# Editing a nanobody against a universal stress protein

Our target is a universal stress protein from Actinomycetota: MAAQPKNIIVGFDGSQGAQRALHAAAHLIGYGSTLTVVSVDPNGVRTEPDVLAEARAWLLERLVTASYVRRAGDAANELVTVATELGADLLVVGRRSEDGEPAPGSVSAEVVRRAACNVLVVG

Our starting binder is a nanobody, numbered sequentially along its chain: EVQLVESGGGLVQAGGSLGLSCSASGLIFSTSTMGWYRQAPGKQREFVARISFLGIINYADTVKGRFTISRDNAKNTVYLQMNSLKPEDTAVYYCSSQDLNFEEYWGQGTLVTVSS

Backbone model:
Amino acid sequence: MAAQPKNIIVGFDGSQGAQRALHAAAHLIGYGSTLTVVSVDPNGVRTEPDVLAEARAWLLERLVTASYVRRAGDAANELVTVATELGADLLVVGRRSEDGEPAPGSVSAEVVRRAACNVLVVG
Amino acid sequence: EVQLVESGGGLVQAGGSLGLSCSASGLIFSTSTMGWYRQAPGKQREFVARISFLGIINYADTVKGRFTISRDNAKNTVYLQMNSLKPEDTAVYYCSSQDLNFEEYWGQGTLVTVSS
């Protein structure tokens, strides 16, 4: 059984998969843990409103304190970069919804392949 | 007070090159992630390039192979070398920084105009 993660990062794009990932990450928080919610703007374009507002509202209702990081670019690249920058010991991502066709080279597949830390994919 | 001051913008012909720099003060540069965004008139601000405090570099697809980001921690300066410029690269270019507390800071921008 893995030790309680202390530095948890979760990717969030507002999808149902990302919501499940956020919920799982929130349940993994223990004493002294930090949670960072990372969004990646999907076309490199900073659009309004920021999807992080949804995550912030959900966590606030549950009295969970988190940091929020907004990036732009390729989602897998940016998530792995932030995990490295923060020294994360767990990166949580959701699977893409089956309502649409999975994109080749899914974010979850690329993150599992590339991240130096433990990865939890929430299905 | 954090200040980011861009320089190097100007008018250049298509196919030409231009180097931008951004001098930072009031922050701990060695632990800051530095980046460049751009905004053309009537358009939303878009990501161009980022270099983390660990030296990890990411580019927008539209600039890969043409633009190079670098940093000099001794001079508290981030650079953007722009080669093979196209008219669609015309924009105000903004320097950005993000510190370890995830606070974002922005410069006032420098205009790059690429003529056909």

Every structure and outcome here comes from computation, with nothing measured by experiment.

## S52G + N58L

We begin in the binder's CDR2, where S52 rests against the target's E85 and N58 hydrogen-bonds to its E78 and T81. According to the prediction, S52G + N58L makes the binder worse at holding the target, so the starting design remains our incumbent, the best so far.

The variant has no reliable pose. Leucine cannot make asparagine's hydrogen bonds, which may matter, but two things have changed at once.

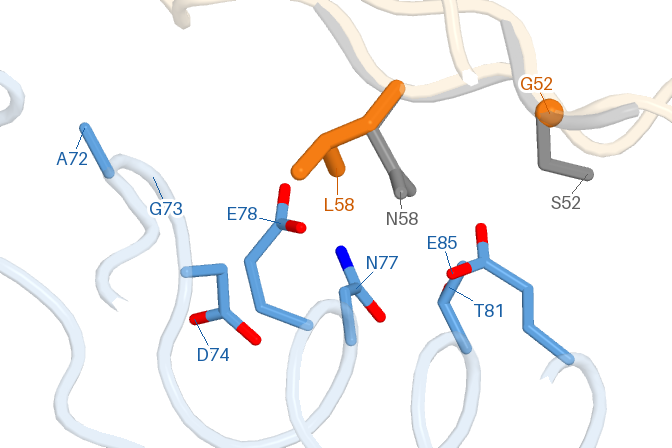
S52G + N58L laid onto the earlier pose near target E78, T81 and E85, with old side chains gray, new ones orange and target residues blue. Only one of the repeated predictions is pictured each time, with dashes for its possible hydrogen bonds; a bond that most other predictions lack is treated as absent in the text.

## S52G

Now take S52G alone, removing the serine side chain that lies against target E85. Predicted affinity is much higher than the incumbent's, and we carry this edit forward.

Glycine hardly reaches E85, so the gain probably comes from extra room or backbone freedom in CDR2. It also points to N58L as the liability in the previous pair.

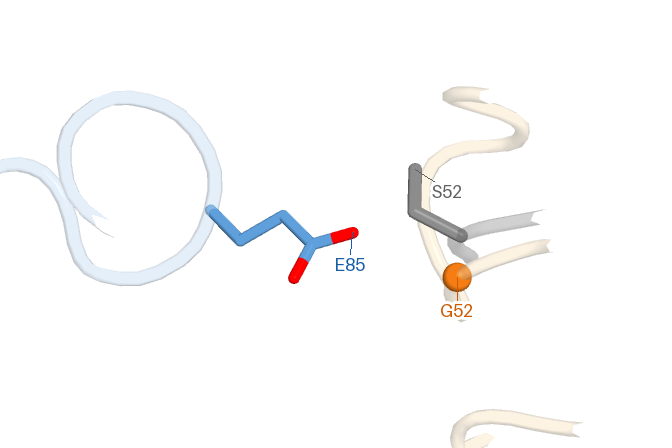
S52G beside target E85.

## L54I + F102L

In our new incumbent, L54 of CDR2 leans on target E85, while F102 of CDR3 covers target S67, V69 and L86. The binder with L54I + F102L is expected to bind far less avidly.

No dependable pose emerges. Both replacements are hydrophobic, so preserving that character is apparently not enough, though we cannot divide the blame.

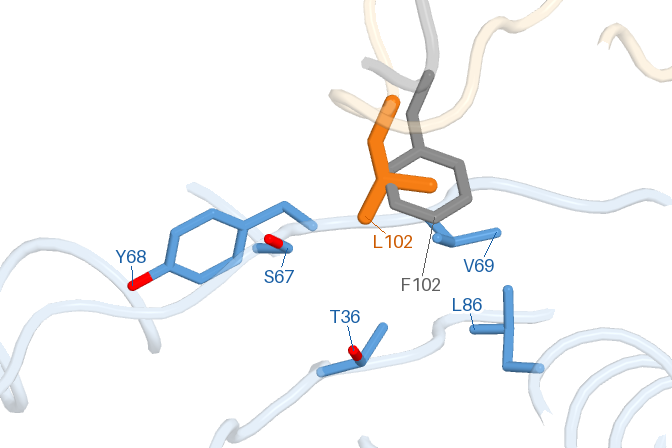
F102L near target S67, V69 and L86.

## R50G + F102S

The binder's R50, in CDR2, forms a salt bridge with target E78, hydrogen-bonds to the backbone of A72 and lies against R71 despite their like charges. F102 sits on target S67, V69 and L86. The prediction has R50G + F102S holding the target much less well.

The complex is too uncertain to read. Losing arginine's several interactions is a plausible cause, although this pair cannot establish it.

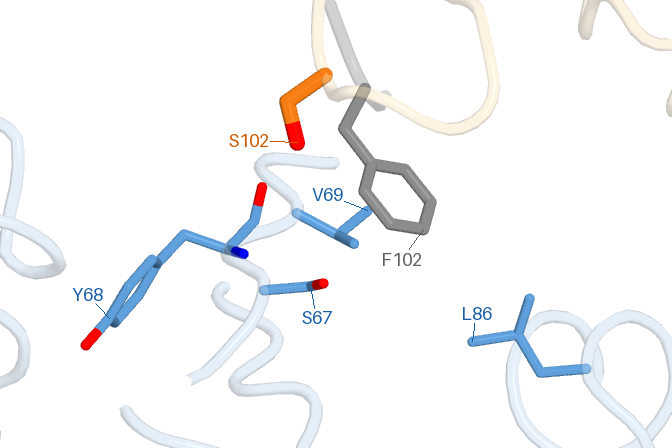
F102S laid onto the earlier pose near target S67, V69 and L86.

## E104W

Further along CDR3, E104 makes a salt bridge with R46 in a target loop. With E104W, computed affinity falls far below the incumbent's.

We get no trustworthy pose. Tryptophan can stack against arginine, but here it probably cannot replace the negative charge, and its bulk may be hard to accommodate.

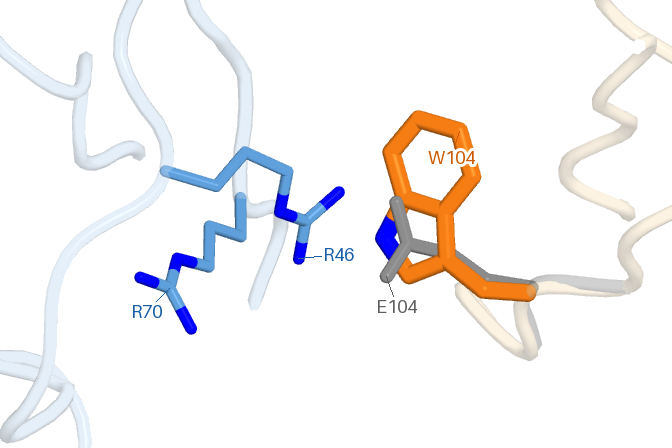
E104W laid onto the earlier pose near target R46 and R70.

## N58Y + Q98I

Here we edit two polar binder residues. N58 nestles against target E78 and hydrogen-bonds to it and T81, while Q98 in CDR3 hydrogen-bonds to target R71. The binder with N58Y + Q98I is expected to bind much less avidly than the incumbent.

Its placement is unresolved. Isoleucine has no hydrogen-bonding side chain, and tyrosine holds its polar group much farther out than asparagine, so either could disrupt these contacts.

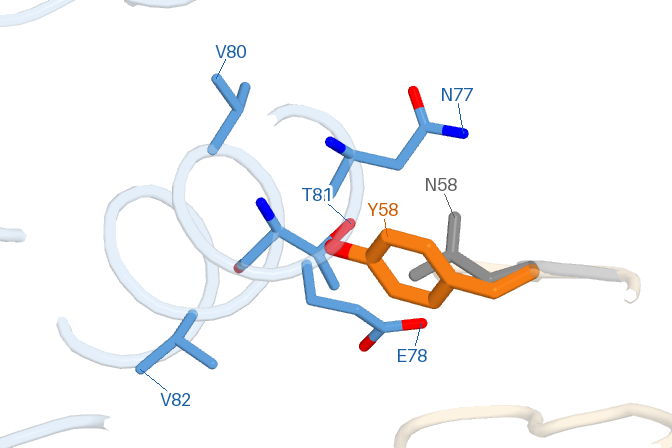
N58Y laid onto the earlier pose near target N77, E78 and T81.

## N58Y + F102H

This design pairs the same edit at N58, the partner of target E78 and T81, with histidine in place of the F102 ring on target S67, V69 and L86. According to the prediction, N58Y + F102H greatly weakens the binder's hold.

Again the pose is uncertain. Every design replacing N58 has lost ground, which suggests that a compact polar residue suits this helix, but none changes it alone.

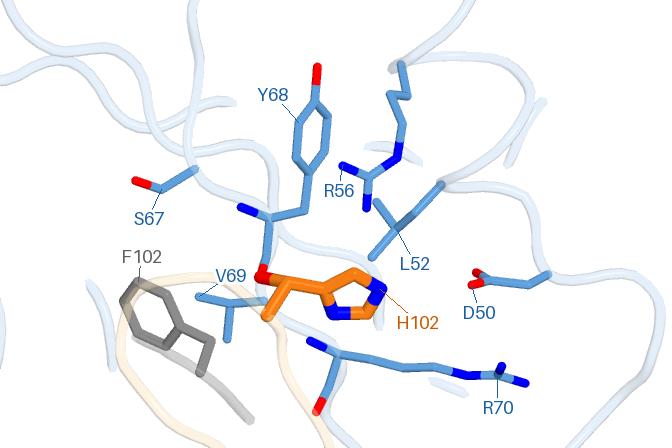
F102H near target S67, Y68, V69 and R70.

## T33K + L54E

The binder's T33, in CDR1, only grazes target R71 and E85, and L54 rests on E85. For T33K + L54E, predicted affinity is far lower than the incumbent's.

No convincing pose is found. Each edit could put a charge near its own kind, lysine by R71 and glutamate by E85, though crowding is another possibility.

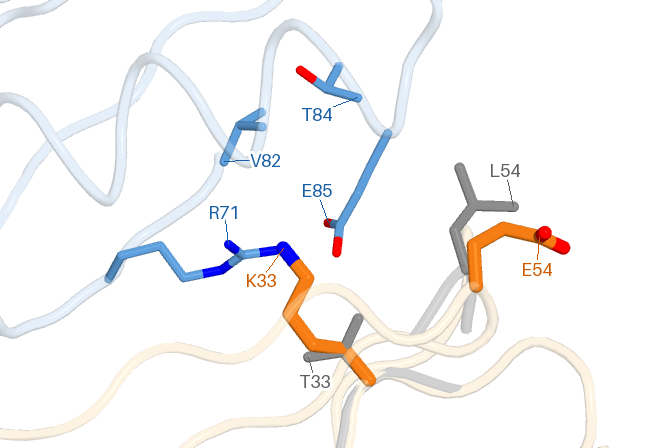
T33K + L54E laid onto the earlier pose near target R71, T84 and E85.

## I56V

I56, in CDR2, sits against T81 and T84 on a target helix. The binder with I56V is expected to bind far less avidly.

Removing just one methyl group leaves us without a reliable pose. I would infer that the full isoleucine shape matters for fitting against those two threonines.

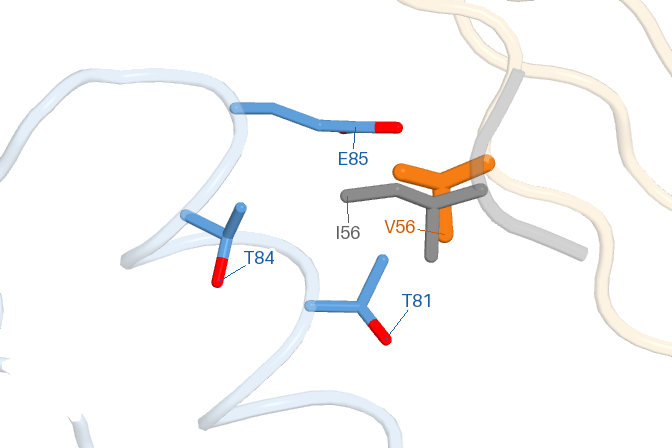
I56V near target T81, T84 and E85.

## L54T + F102Y

We return to binder L54, on target E85, and F102, on target S67, V69 and L86. The prediction makes L54T + F102Y worse than the incumbent at holding the target.

This time we can read the contacts. Threonine stays against E85 and adds a hydrogen bond to it. Tyrosine keeps S67 and V69 and trades L86 for Y68, while binder Q98 gains a hydrogen bond to the backbone of target R70. These contacts do not explain the decline, and extra hydrogen bonds evidently guarantee nothing.

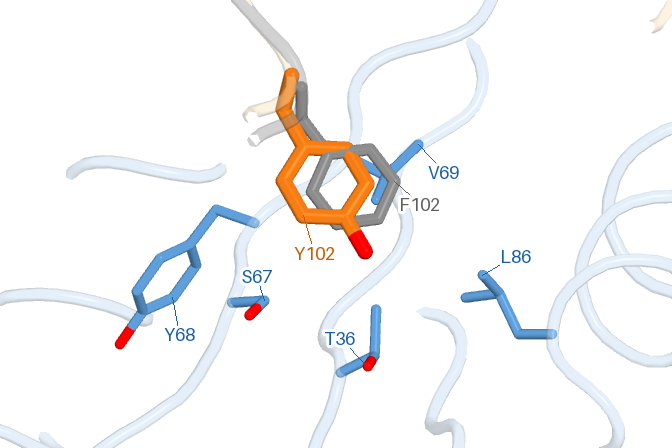
F102Y near target S67, Y68, V69 and L86.

## R50G

Next comes R50G alone, removing the binder arginine that engages target R71, A72 and E78. Computed affinity is much lower than the incumbent's.

The pose cannot be trusted, but this edit is clearly sufficient for a large predicted loss. Arginine's salt bridge and packing probably outweigh any repulsion from R71.

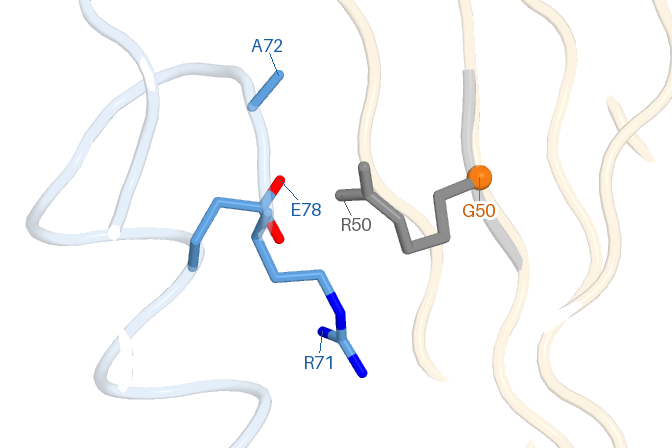
R50G laid onto the earlier pose near target R71, A72 and E78.

## T33N

Binder T33 makes only glancing contact with target R71 and E85. The binder with T33N is expected to bind much less avidly than the incumbent.

There is no dependable pose, and such faint original contacts explain little. Perhaps space here is too tight for asparagine's amide.

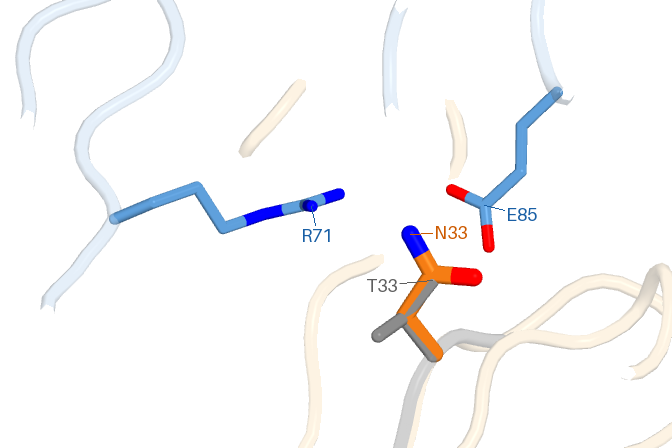
T33N laid onto the earlier pose near target R71 and E85.

## T33S + F53K

Now we edit T33, at the fringe of target R71 and E85, together with F53, whose ring in CDR2 lies on E85. According to the prediction, T33S + F53K makes the binder better at holding the target. Both edits join S52G in the incumbent.

Serine brushes R71, and lysine scarcely meets E85. Elsewhere, the binder's framework Y37 now contacts target A72, and Q98 hydrogen-bonds to the backbone of target R70. A smaller residue at 33 may ease the fit, or a positive charge may suit the acidic helix, but we cannot credit either edit separately.

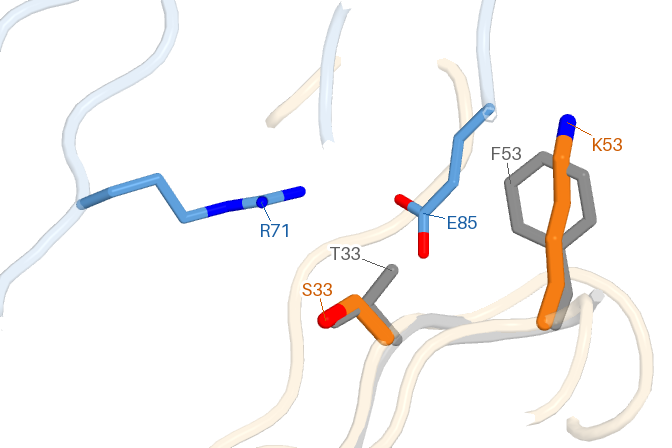
T33S + F53K near target R71 and E85.

## L54F + F102L

In this incumbent, L54 still lies on target E85, and F102 on target S67, V69 and L86. Swapping the residue types with L54F + F102L gives far lower predicted affinity.

The model settles on no clear pose. A rigid ring may fit poorly at 54, but the CDR3 edit could equally be responsible.

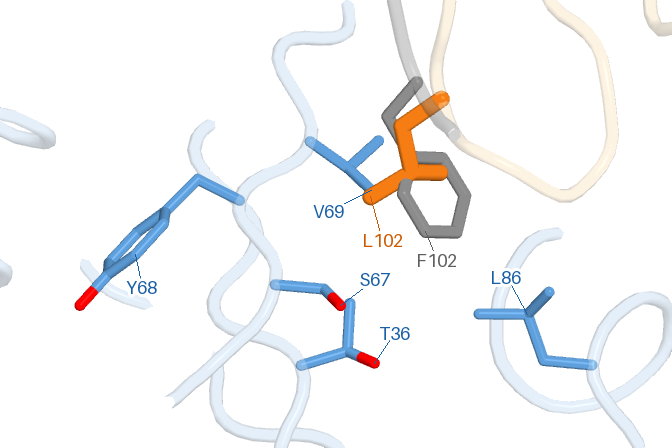
F102L near target S67, Y68, V69 and L86.

## L54K

L54K puts a positive charge where the binder's leucine meets target E85. This binder is expected to bind much less avidly than the incumbent.

Lysine still lies against E85, yet forms no salt bridge. The contacts leave the size of the loss unexplained; possibly it gives up leucine's hydrophobic fit without gaining a charge pair.

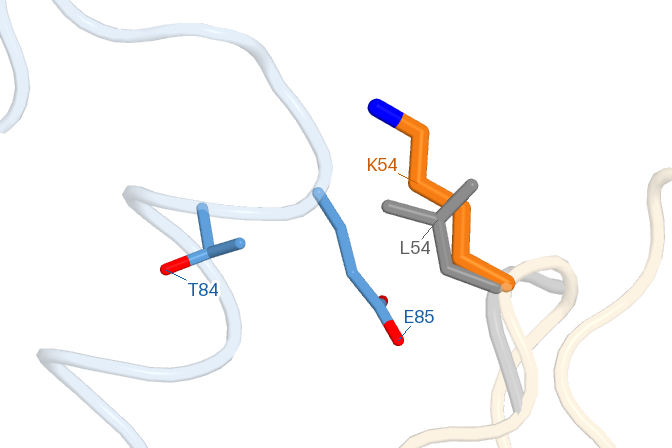
L54K near target T84 and E85.

## F102L

Here F102L stands alone, replacing the binder's ring on target S67, V69 and L86. The prediction has it holding the target far less well than the incumbent.

Leucine keeps S67 and V69 but loses L86. The backbone hydrogen bond between binder R45 and target R46 also disappears, suggesting that this branched side chain disturbs how the whole nanobody sits. F102L could therefore account for the losses in both earlier pairs containing it.

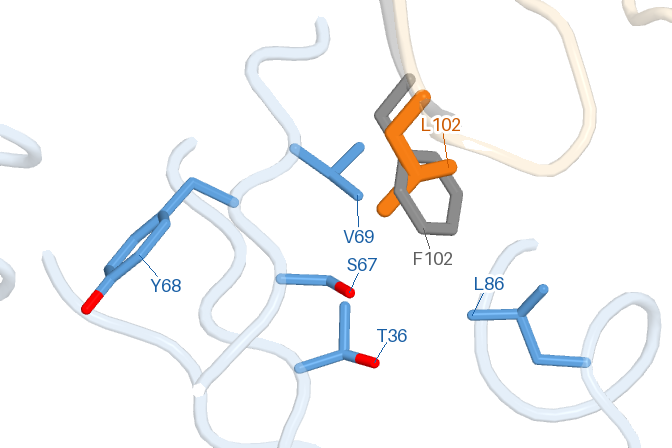
F102L beside target S67, V69 and L86.

## S33T + I56L

Binder S33, just within reach of target R71, returns to threonine, while I56, against target T81 and T84, becomes leucine. For S33T + I56L, computed affinity is far below the incumbent's.

No reliable pose results. Leucine branches differently from isoleucine, so a shape mismatch would agree with I56V, although the reversion at 33 may contribute.

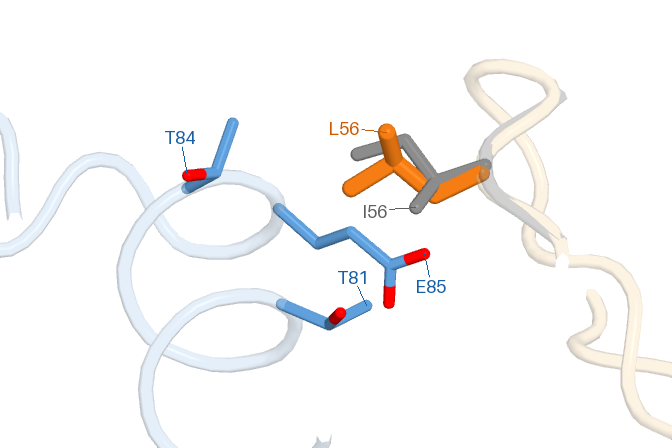
I56L laid onto the earlier pose near target T81, T84 and E85.

## F102G

F102G removes the entire binder side chain that covers target S67, V69 and L86. This binder is expected to bind more avidly than the incumbent, and we keep the edit.

Glycine only skims target Y68 and V69. The gains appear over in CDR2, where K53 hydrogen-bonds to the backbone of target E85 and L54 adds contact with target T84. Glycine may free CDR3 and let the binder settle against the helix, in a way that leucine, with its remaining bulk, does not.

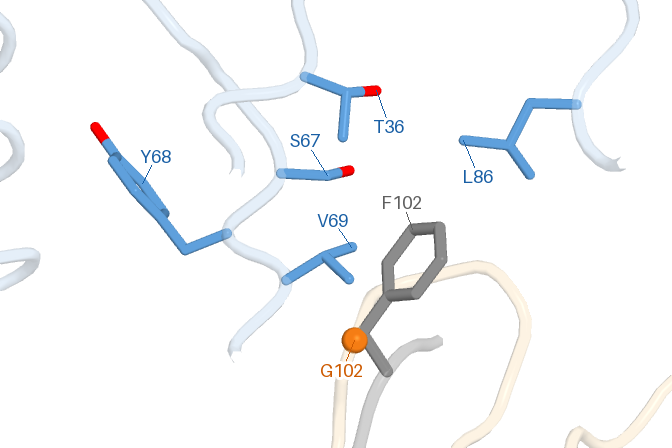
F102G near target Y68, V69 and L86.

## I56R

I56R brings a long, charged side chain to the spot where the binder's isoleucine meets target T81 and T84. According to the prediction, it makes the binder much worse at holding the target, and the incumbent stands.

The pose is unresolved. As with valine and leucine, the likely problem is losing isoleucine's close fit, here with a charge to accommodate as well.

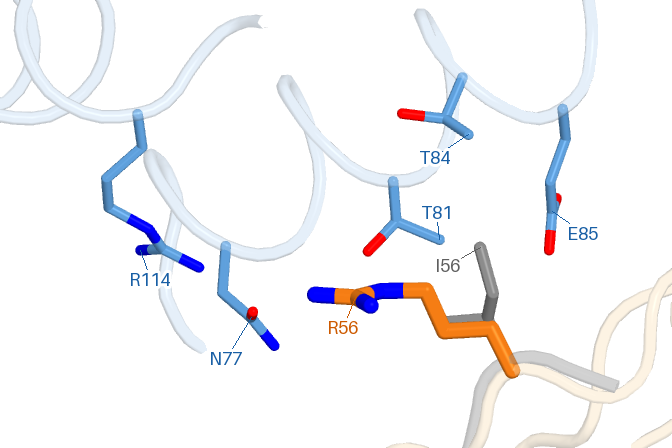
I56R laid onto the earlier pose near target T81, T84 and E85.

## What this target wants from a binder

Our best design carries T33S + S52G + F53K + F102G. It has a confidently modelled interface and is predicted to bind far better than the start.

Its sequence is: EVQLVESGGGLVQAGGSLGLSCSASGLIFSTSSMGWYRQAPGKQREFVARIGKLGIINYADTVKGRFTISRDNAKNTVYLQMNSLKPEDTAVYYCSSQDLNGEEYWGQGTLVTVSS

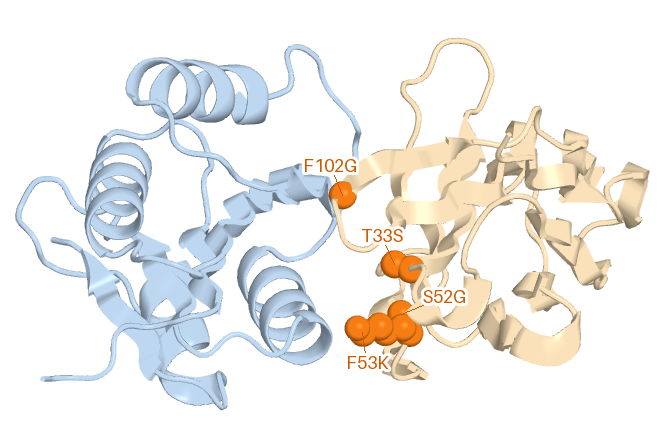
The whole final complex, with the target pale blue, the binder pale orange and the side chains that differ from the start as orange spheres.

The predictions favor keeping two salt bridges, from binder R50 to target E78 and from binder E104 to target R46. Along the target's helix, they favor isoleucine at binder position 56 against T81 and T84, and leucine at 54 against T84 and E85. They also support, through paired edits only, the hydrogen-bonding amides of binder N58 at target E78 and binder Q98 at target R70 and R71. Framework residues Y37, Q44, R45, F47 and W106 hold the target's loop from G44 to R46, though no edit tests them.

Around those anchors, the predictions favor glycine at binder positions 52 and 102, and serine at 33 together with lysine at 53. They disfavor removing either salt bridge, putting charge at 54 or 56, and placing asparagine at 33. Even conservative edits such as I56V and F102L carry large predicted costs, so this target seems to want exact shapes where the binder grips and extra room nearby.